# Fitting a minibinder to a terminase small subunit

The target is a terminase small subunit from Coriobacteriia, possibly just one domain of the protein. Its binding site is mostly helical and mixes nonpolar side chains with charged and polar ones. All structures and binding outcomes here come from computer prediction, not from measurement.

Target sequence: MPKKDKPLTAKQEAFAREMAKPRAKQQDAYRAAYDCKRMNYNSISCAASKLMRDPRIAHRIQEIRDAAAKDCRWELQDAAAPLFEVLDGALPIFRRHAAEGSINGDARLAITESVKLLNDMFGVDGAKAAMAEAGVTIVDDLG

Starting binder, with 63 residues and two helices: MSAAEIILEIARLARETEEAIRVEERSRRRGAPPGEMRRVTQRMIDLTEQLIDALKEFLALPR

Modelled complex:
């Protein structure tokens, strides 16, 4: 139960910044922030684990992650907005022609290209590859 | 819905939407009957709309 307002040391801040990066590993973050000249792997792992249990450091990591996520969502929103506009126009056209038994080719292309670009921007294919490498399989039946 | 739950839903919807697009294309190429074409087209549209809604929800999350 730490008292509020004790600032992190420069090394603790550096550790938190490394831990906030995507796919961060505790030992790598510790090596980046601290002098490990005479530490073996187990000592580094133990020291990193102790830092992760410090609530001030855990809170700082989450603050940095939240700020980065907000910035990323703003960038994605700006990039995705034109695609949402295309889809808003194309979906009703495609639906109307399909109800009449025909396919509007321009509307279909707009839908398929916009979906492909949105999936690429949100990293769905990259996320699938990362999850497969981490031992999580992306299949139709996830649960 | 939490951010993690929305991300998992987006991943599921992306897979299903891409599959629905492929199914529509295959059905159209082989000249599937009008009933089948209506079903596969509607599923493609429905999943695309669900994907859009999930993406917009993710982008609208606070903080």
């Amino acid at each position: 139960m730490p008292k509020k307002d004790k600032p992190l040391t420069a090394k603790q801040e550096a550790f938190a910044r490394e831990m906030a990066k995507p796919r961060a590993k505790q030992q790598d973050a510790y090596r980046a922030a601290y002098d490990c000249k005479r530490m073996n792997y187990n000592s580094i792992s133990c020291a990193a684990s102790k830092l992760m249990r410090d609530p001030r450091i855990a809170h700082r990591i989450q603050e940095i992650r939240d700020a980065a996520a907000k910035d990323c969502r703003w960038e994605l929103q700006d990039a995705a907005a034109p695609l949402f506009e295309v889809l808003d126009g194309a979906l009703p056209i495609f639906r109307r022609h399909a109800a009449e038994g025909s396919i509007n080719g321009d509307a279909r292309l707009a839908i398929t290209e916009s979906v492909k670009l949105l999936n690429d921007m949100f990293g769905v294919d990259g996320a699938k590859a990362a999850m497969a490498e981490a031992g999580v399989t992306i299949v139709d039946d996830l649960g | 819905m939490s951010a993690a739950e929305i991300i998992l839903e987006i991943a599921r919807l992306a897979r299903e939407t891409e599959e629905a697009i492929r199914v529509e294309e295959r059905s159209r190429r082989r000249g599937a009957p009008p009933g089948e074409m209506r079903r596969v087209t509607q599923r493609m549209i429905d999943l695309t709309e669900q994907l859009i809604d999930a993406l917009k929800e993710f982008l609208a999350l606070p903080r």

Each variant is compared with the baseline, the best design so far, and its changes are kept only if it does better. Residues numbered up to 63 are the binder's, and all higher numbers belong to the target.

## The second helix

Problem: Binder T48 rests against target L91, and P62 grazes R73. Sort T48->K/P62->D into one of three bins: stronger binder, weaker binder, or no change.

Solution: A much weaker predicted binder, with no reliable placement on the target. Lysine probably brings a long, charged side chain into a tight nonpolar spot, though P62->D may contribute.

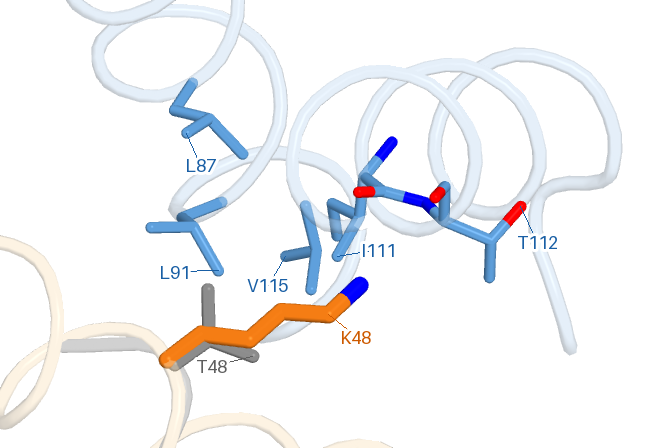
T48->K, laid onto the earlier pose near target L87, L91 and I111, with the old side chain gray, the new one orange and target residues blue. These views use one predicted model apiece and draw its polar contacts as dashes; the text follows the consensus of the predictions, so the two can differ.

Problem: Binder L51 brushes target V115 and N119, while K56 lies against F84. Does L51->A/K56->S improve binding?

Solution: No, predicted binding is far worse, and the binder's position becomes uncertain. Both side chains shrink, which may strip support from the helix core and cover from F84.

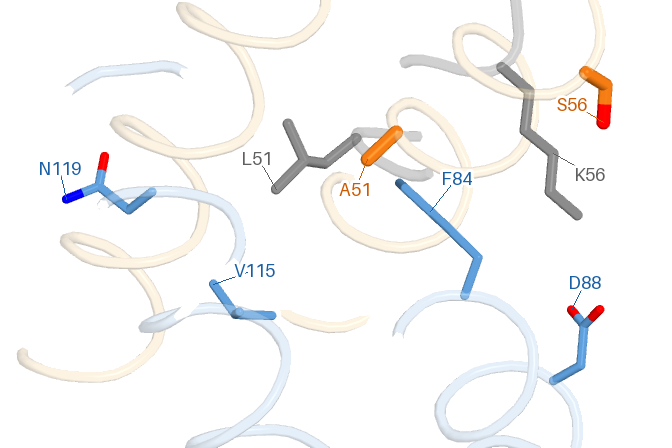
L51->A/K56->S beside target F84, D88, V115 and N119.

Problem: Binder M44 contacts target F94 and I111, and L51 lightly touches V115 and N119. What does M44->E/L51->F do to binding?

Solution: It sharply weakens predicted binding, leaving no trustworthy pose. Glutamate would be costly to bury against nonpolar residues, and phenylalanine may crowd its neighbors.

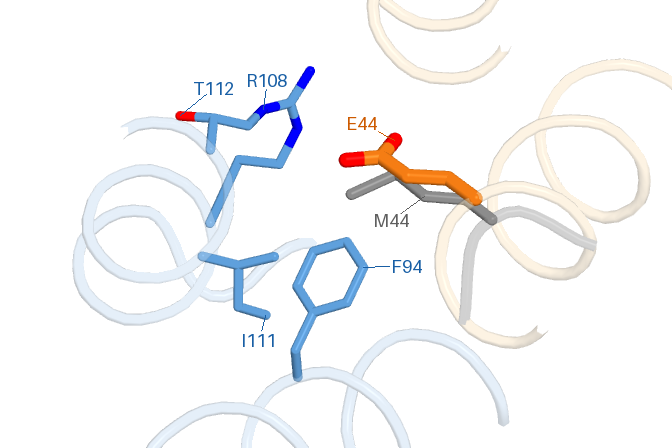
M44->E among target F94, R108, I111 and T112.

Problem: Binder F58 sits against target R73 and F122, with L51 still skimming V115 and N119. Does L51->N/F58->I compromise recognition of the target?

Solution: Yes, modelled recognition declines. N51 keeps its faint contacts, I58 retains only F122, and the first helix loses contacts with V115, N119 and R108. A polar residue at 51 or a shorter, branched one at 58 may unsettle the fit.

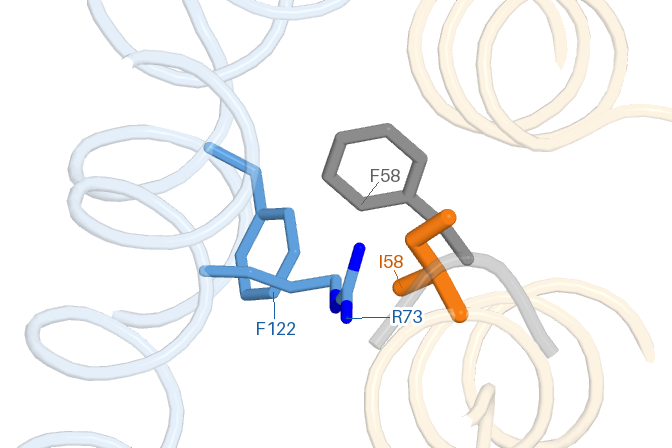
F58->I next to target R73 and F122.

## The first helix and the tail

Problem: Binder L8 has no consistent target partner, and R63 only brushes target R73. Is binding lost with L8->R/R63->Q?

Solution: No, predicted binding is gained, and this variant becomes the baseline. R8 forms a salt bridge with target E133, while Q63 lies against K70. Adding a charge pair or removing a positive charge near R73 could help, but their effects cannot be separated.

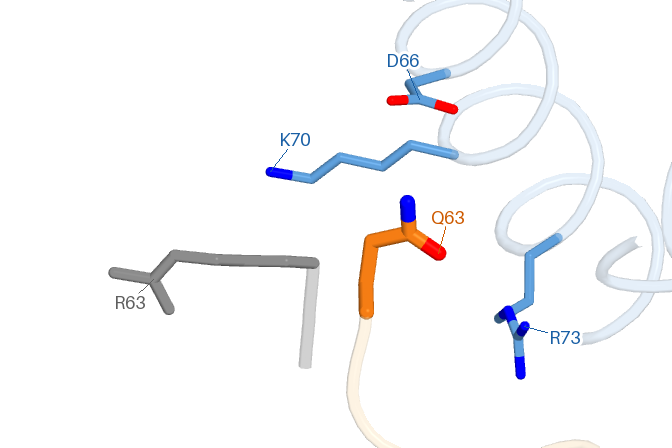
R63->Q near target D66, K70 and R73.

Problem: Binder T17 touches target V115, while V23 makes no lasting contact. Is T17->L/V23->A bad news for binding?

Solution: No, good news: predicted binding rises, and both changes join the baseline. L17 still meets V115, and A23 stays off the target. The binder shifts, bringing A4 onto E133 and I7 and I10 onto F122, while giving up some contact elsewhere. Leucine plausibly suits nonpolar V115 better than threonine does, and both new residues favor helices.

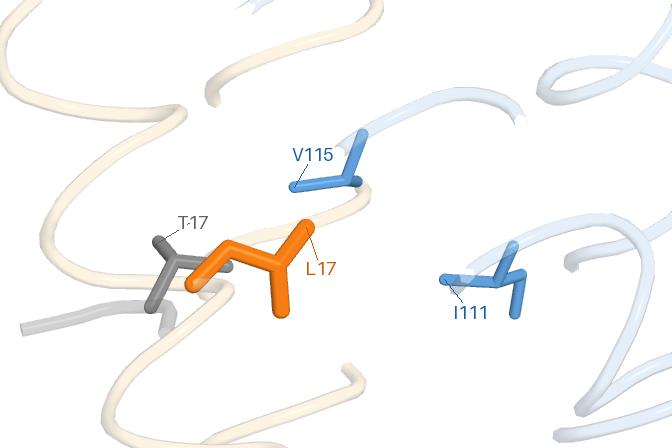
T17->L beside target I111 and V115.

Problem: Binder I21 contacts target T112 and makes a backbone hydrogen bond with R108. L61 makes one with Q77. Is I21->L/L61->I a stronger binder, a weaker binder, or no change?

Solution: No real change in the prediction. Both bonds survive, L21 adds I111 and V115, and I61 adds R73, while A14 loses some contact with N119. Similar nonpolar side chains seem acceptable here, but extra contacts need not bring a gain.

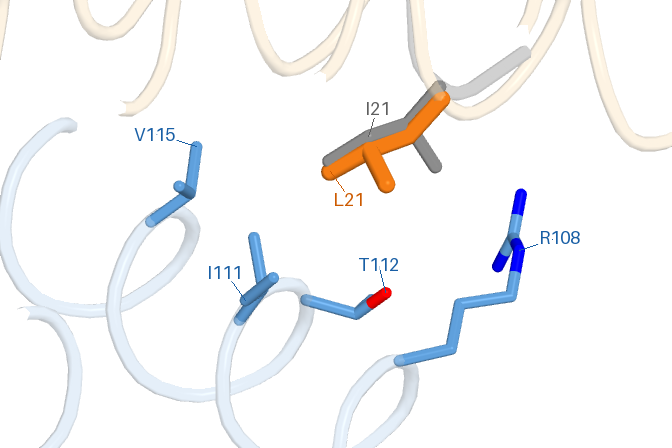
I21->L among target R108, I111, T112 and V115.

Problem: Binder A11 leans on target F122, and T41 on F94. Does A11->V/T41->I improve binding?

Solution: No, the prediction is roughly neutral. Both contacts remain and I41 also reaches I103, while A14 again loosens from N119. These positions apparently have room for more bulk without needing it.

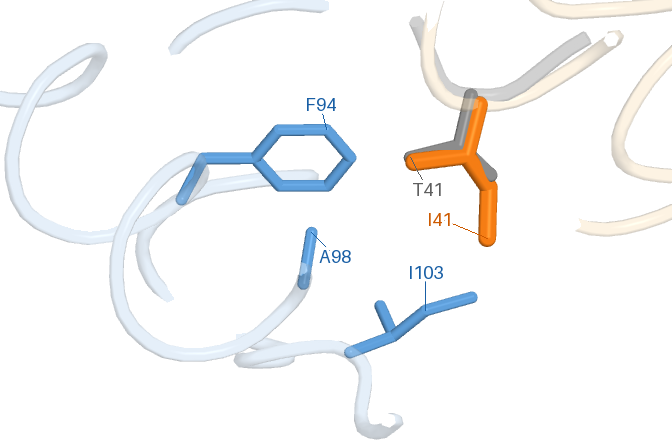
T41->I near target F94, A98 and I103.

Problem: Binder A14 nestles against target L118 and N119, and E24 forms a salt bridge with R108. What does A14->G/E24->D do to binding?

Solution: Nothing notable; predicted binding holds steady. G14 retains only a backbone hydrogen bond with N119, and I45 and L51 each lose a contact. D24 keeps the salt bridge, suggesting that a shorter acid can serve.

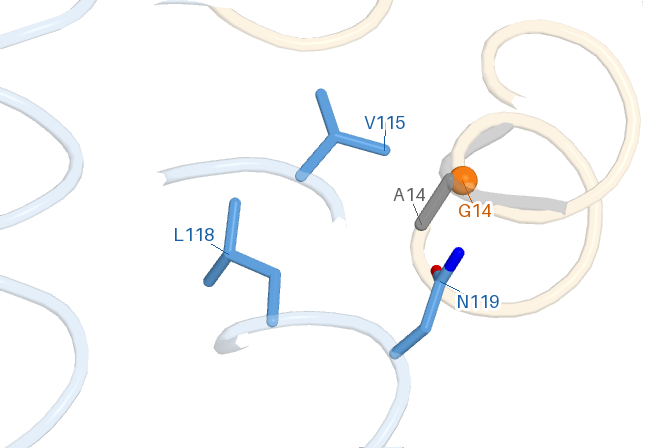
A14->G beside target V115, L118 and N119.

Problem: Binder I21 rests on target T112, while R28 sits near the like charge of R108. Does I21->E/R28->Q compromise recognition?

Solution: Yes, predicted recognition suffers. E21 keeps the old contacts and Q28 grazes I103, but the pose shifts and A4, I7 and I10 lose contacts with E133 or F122. An acid in this partly nonpolar spot may outweigh any relief of charge repulsion.

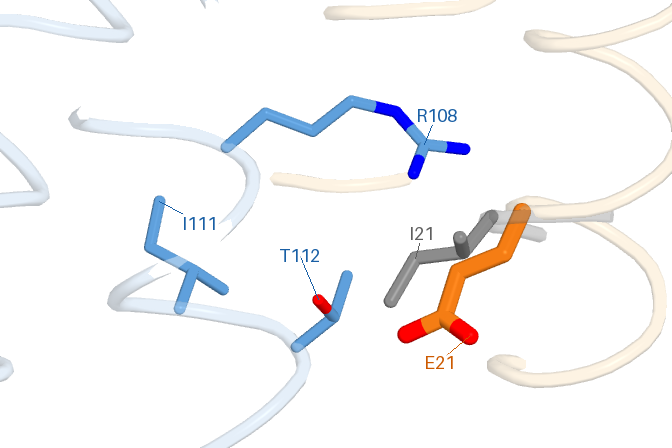
I21->E near target R108, I111 and T112.

Problem: Binder I7 touches target F122, A132 and E133, and I21 touches T112. Is binding lost with I7->M/I21->S?

Solution: Yes, predicted binding declines. M7 meets F122 and A127, while S21 adds a hydrogen bond to R108 but leaves T112. The binder moves, pulling I10 and A11 off F122. The new bond probably cannot replace nonpolar bulk at 21, though M7 may share responsibility.

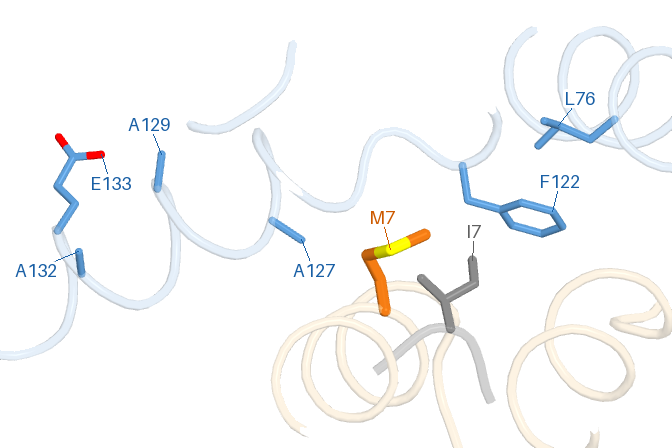
I7->M among target F122, A127, A132 and E133.

Problem: Binder R8 pairs with target E133, and in this baseline Q63 hydrogen-bonds to W74. Is R8->A/Q63->R bad news for binding?

Solution: No, the predicted news is neutral. A8 loses its partner, while R63 lies against W74 and forms a salt bridge with D78. One charge pair may offset the other, or neither may matter much in this pose.

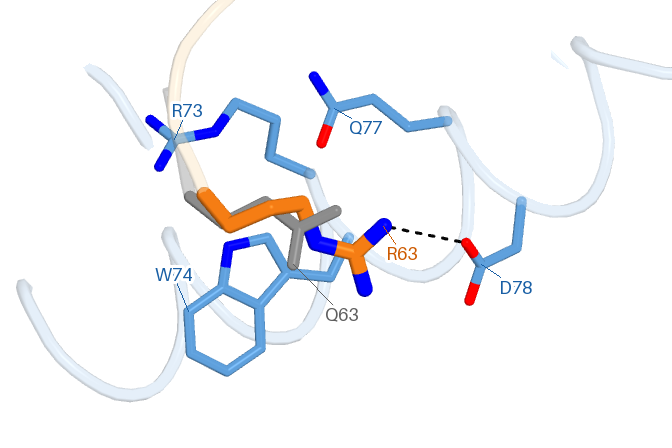
Q63->R near target R73, W74, Q77 and D78.

Problem: Binder L17 contacts target V115, and L61 makes its backbone bond with Q77. Which bin fits L17->I/L61->G: stronger, weaker, or no change?

Solution: A weaker predicted binder. I17 still meets V115, but G61 loses the bond and merely brushes R73. The pose shifts, trading contacts of the first helix with F122 for contacts of the second. Isoleucine's branching close to the backbone, or a floppier tail, could be responsible.

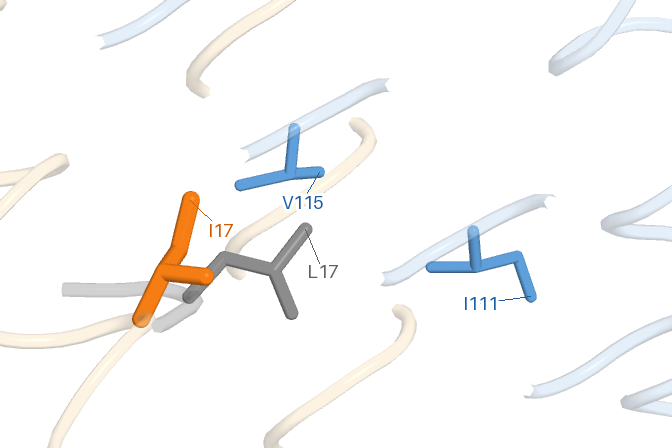
L17->I beside target I111 and V115.

## Around target F122 and F84

Problem: Binder I7 and A11 both touch target F122, and I7 also reaches A132 and E133. Does I7->T/A11->G improve binding?

Solution: No, it is about neutral in the prediction. T7 keeps only F122, G11 skims N119 and F122, and A4 leaves E133. This end of the helix seems to tolerate smaller side chains.

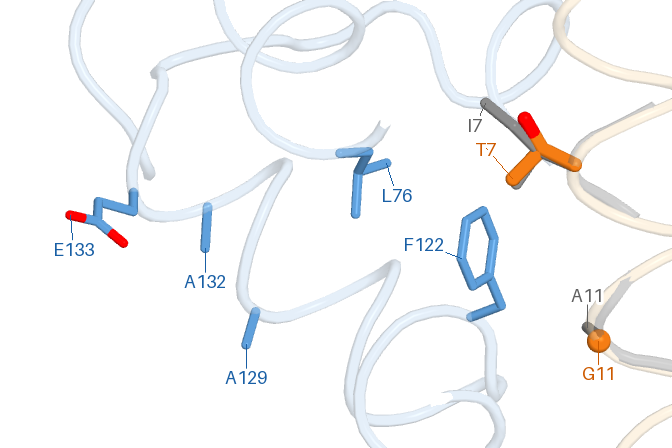
I7->T/A11->G near target L76, F122, A132 and E133.

Problem: Binder E24 pairs with target R108, and L55 fits against F84 and L118. What does E24->N/L55->F do to binding?

Solution: It greatly weakens predicted binding, and no dependable pose emerges. Asparagine cannot make the salt bridge that aspartate preserved, and phenylalanine may overfill the space at 55. Either could account for the drop.

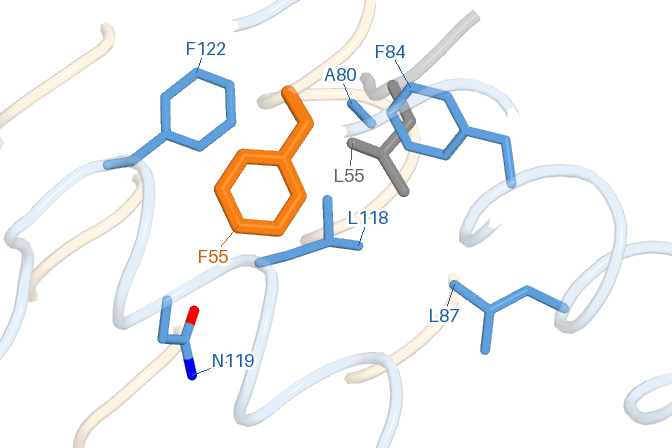
L55->F among target F84, L87, L118 and F122.

Problem: Binder A11 touches target F122, while L59 lies across Q77, A81 and F84. Does A11->G/L59->M compromise recognition?

Solution: No, modelled recognition is essentially unaffected. G11 again makes only faint contacts, and M59 keeps A81 and F84 while releasing Q77. Flexible, nonpolar methionine appears to stand in adequately for leucine.

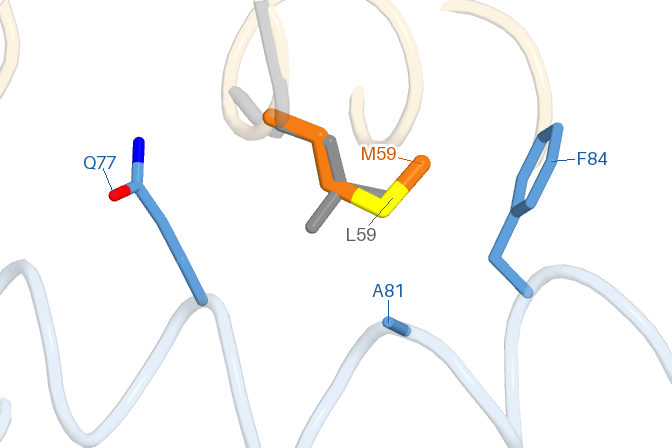
L59->M beside target Q77, A81 and F84.

Problem: Binder R8 pairs with target E133, and F58 contacts R73, L76, Q77 and F122. Is binding lost with R8->L/F58->L?

Solution: No, it is predicted to be preserved. L8 touches A130, and L58 loses only R73, keeping its backbone bond with Q77. Neither the salt bridge nor the aromatic ring looks essential. The earlier variant with I58 did worse, but it also carried N51 and had a different baseline.

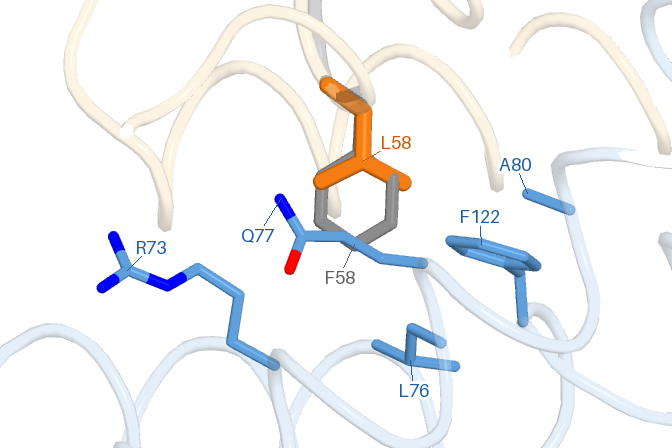
F58->L among target R73, L76, Q77 and F122.

Problem: Binder I21 meets target R108 and T112, while I52 sits among F84, L87, D88 and L91. Is I21->S/I52->V bad news for binding?

Solution: Yes, predicted binding suffers badly, with no convincing placement. S21 accompanied a milder decline before, so shortening I52 may deepen the loss by leaving a gap in this nonpolar patch.

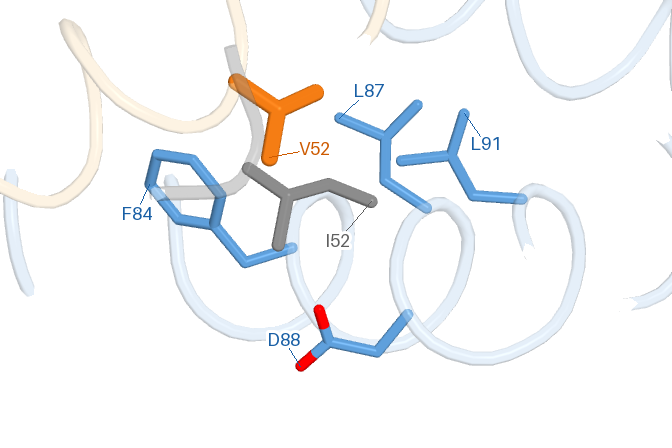
I52->V against target F84, L87, D88 and L91.

Problem: Binder M44 contacts target F94, and Q63 hydrogen-bonds to W74. Sort M44->W/Q63->Y: stronger binder, weaker binder, or no change?

Solution: No appreciable change is predicted. W44 spreads over F94, R108 and I111, while Y63 rests on W74 without the hydrogen bond. I21 loses its bond with R108, and I45 leaves R95. Position 44 seems to accept a large ring, with gains and losses perhaps cancelling.

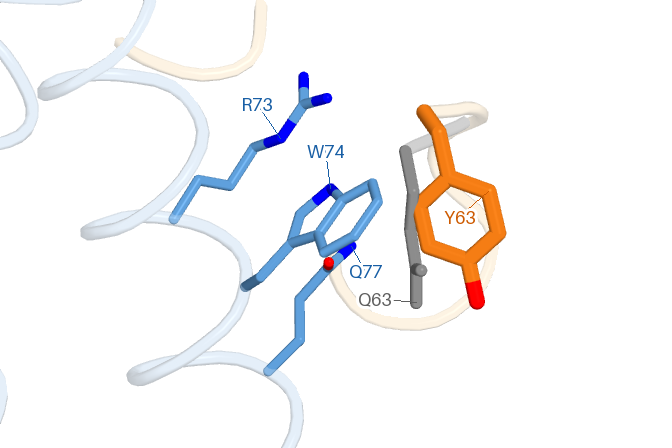
Q63->Y beside target R73, W74 and Q77.

## The whole interface

The best design carries L8->R/T17->L/V23->A/R63->Q. It is predicted to bind far better than the starting design, with a confidently modelled interface.

Final sequence: MSAAEIIREIARLARELEEAIRAEERSRRRGAPPGEMRRVTQRMIDLTEQLIDALKEFLALPQ

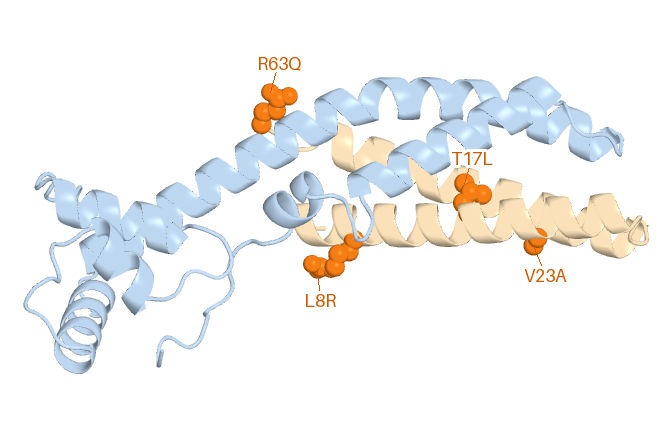
The final complex, with the target pale blue, the binder pale orange and the side chains that differ from the start as orange spheres.

The predictions favor a continuous nonpolar face against target F84, L87, L91, F94, V115, L118 and F122. Because the changes came in pairs, preferences at single positions remain inferences. On the binder's second helix, they point to a large nonpolar residue at 44, a small uncharged one at 48, leucine at 51 and 55, and isoleucine at 52. Phenylalanine or leucine serves at 58, and leucine or methionine at 59.

On the first helix, the predictions favor leucine at 17, isoleucine or leucine at 21, and an acid at 24 facing target R108. Binder positions 8, 11, 14, 41 and 63 are more forgiving. The changes to avoid are those seen in weaker predicted binders: charges at 44 or 48, polar residues at 21, extra bulk at 55, a smaller side chain at 52, replacement of leucine at 51, and glycine at 61.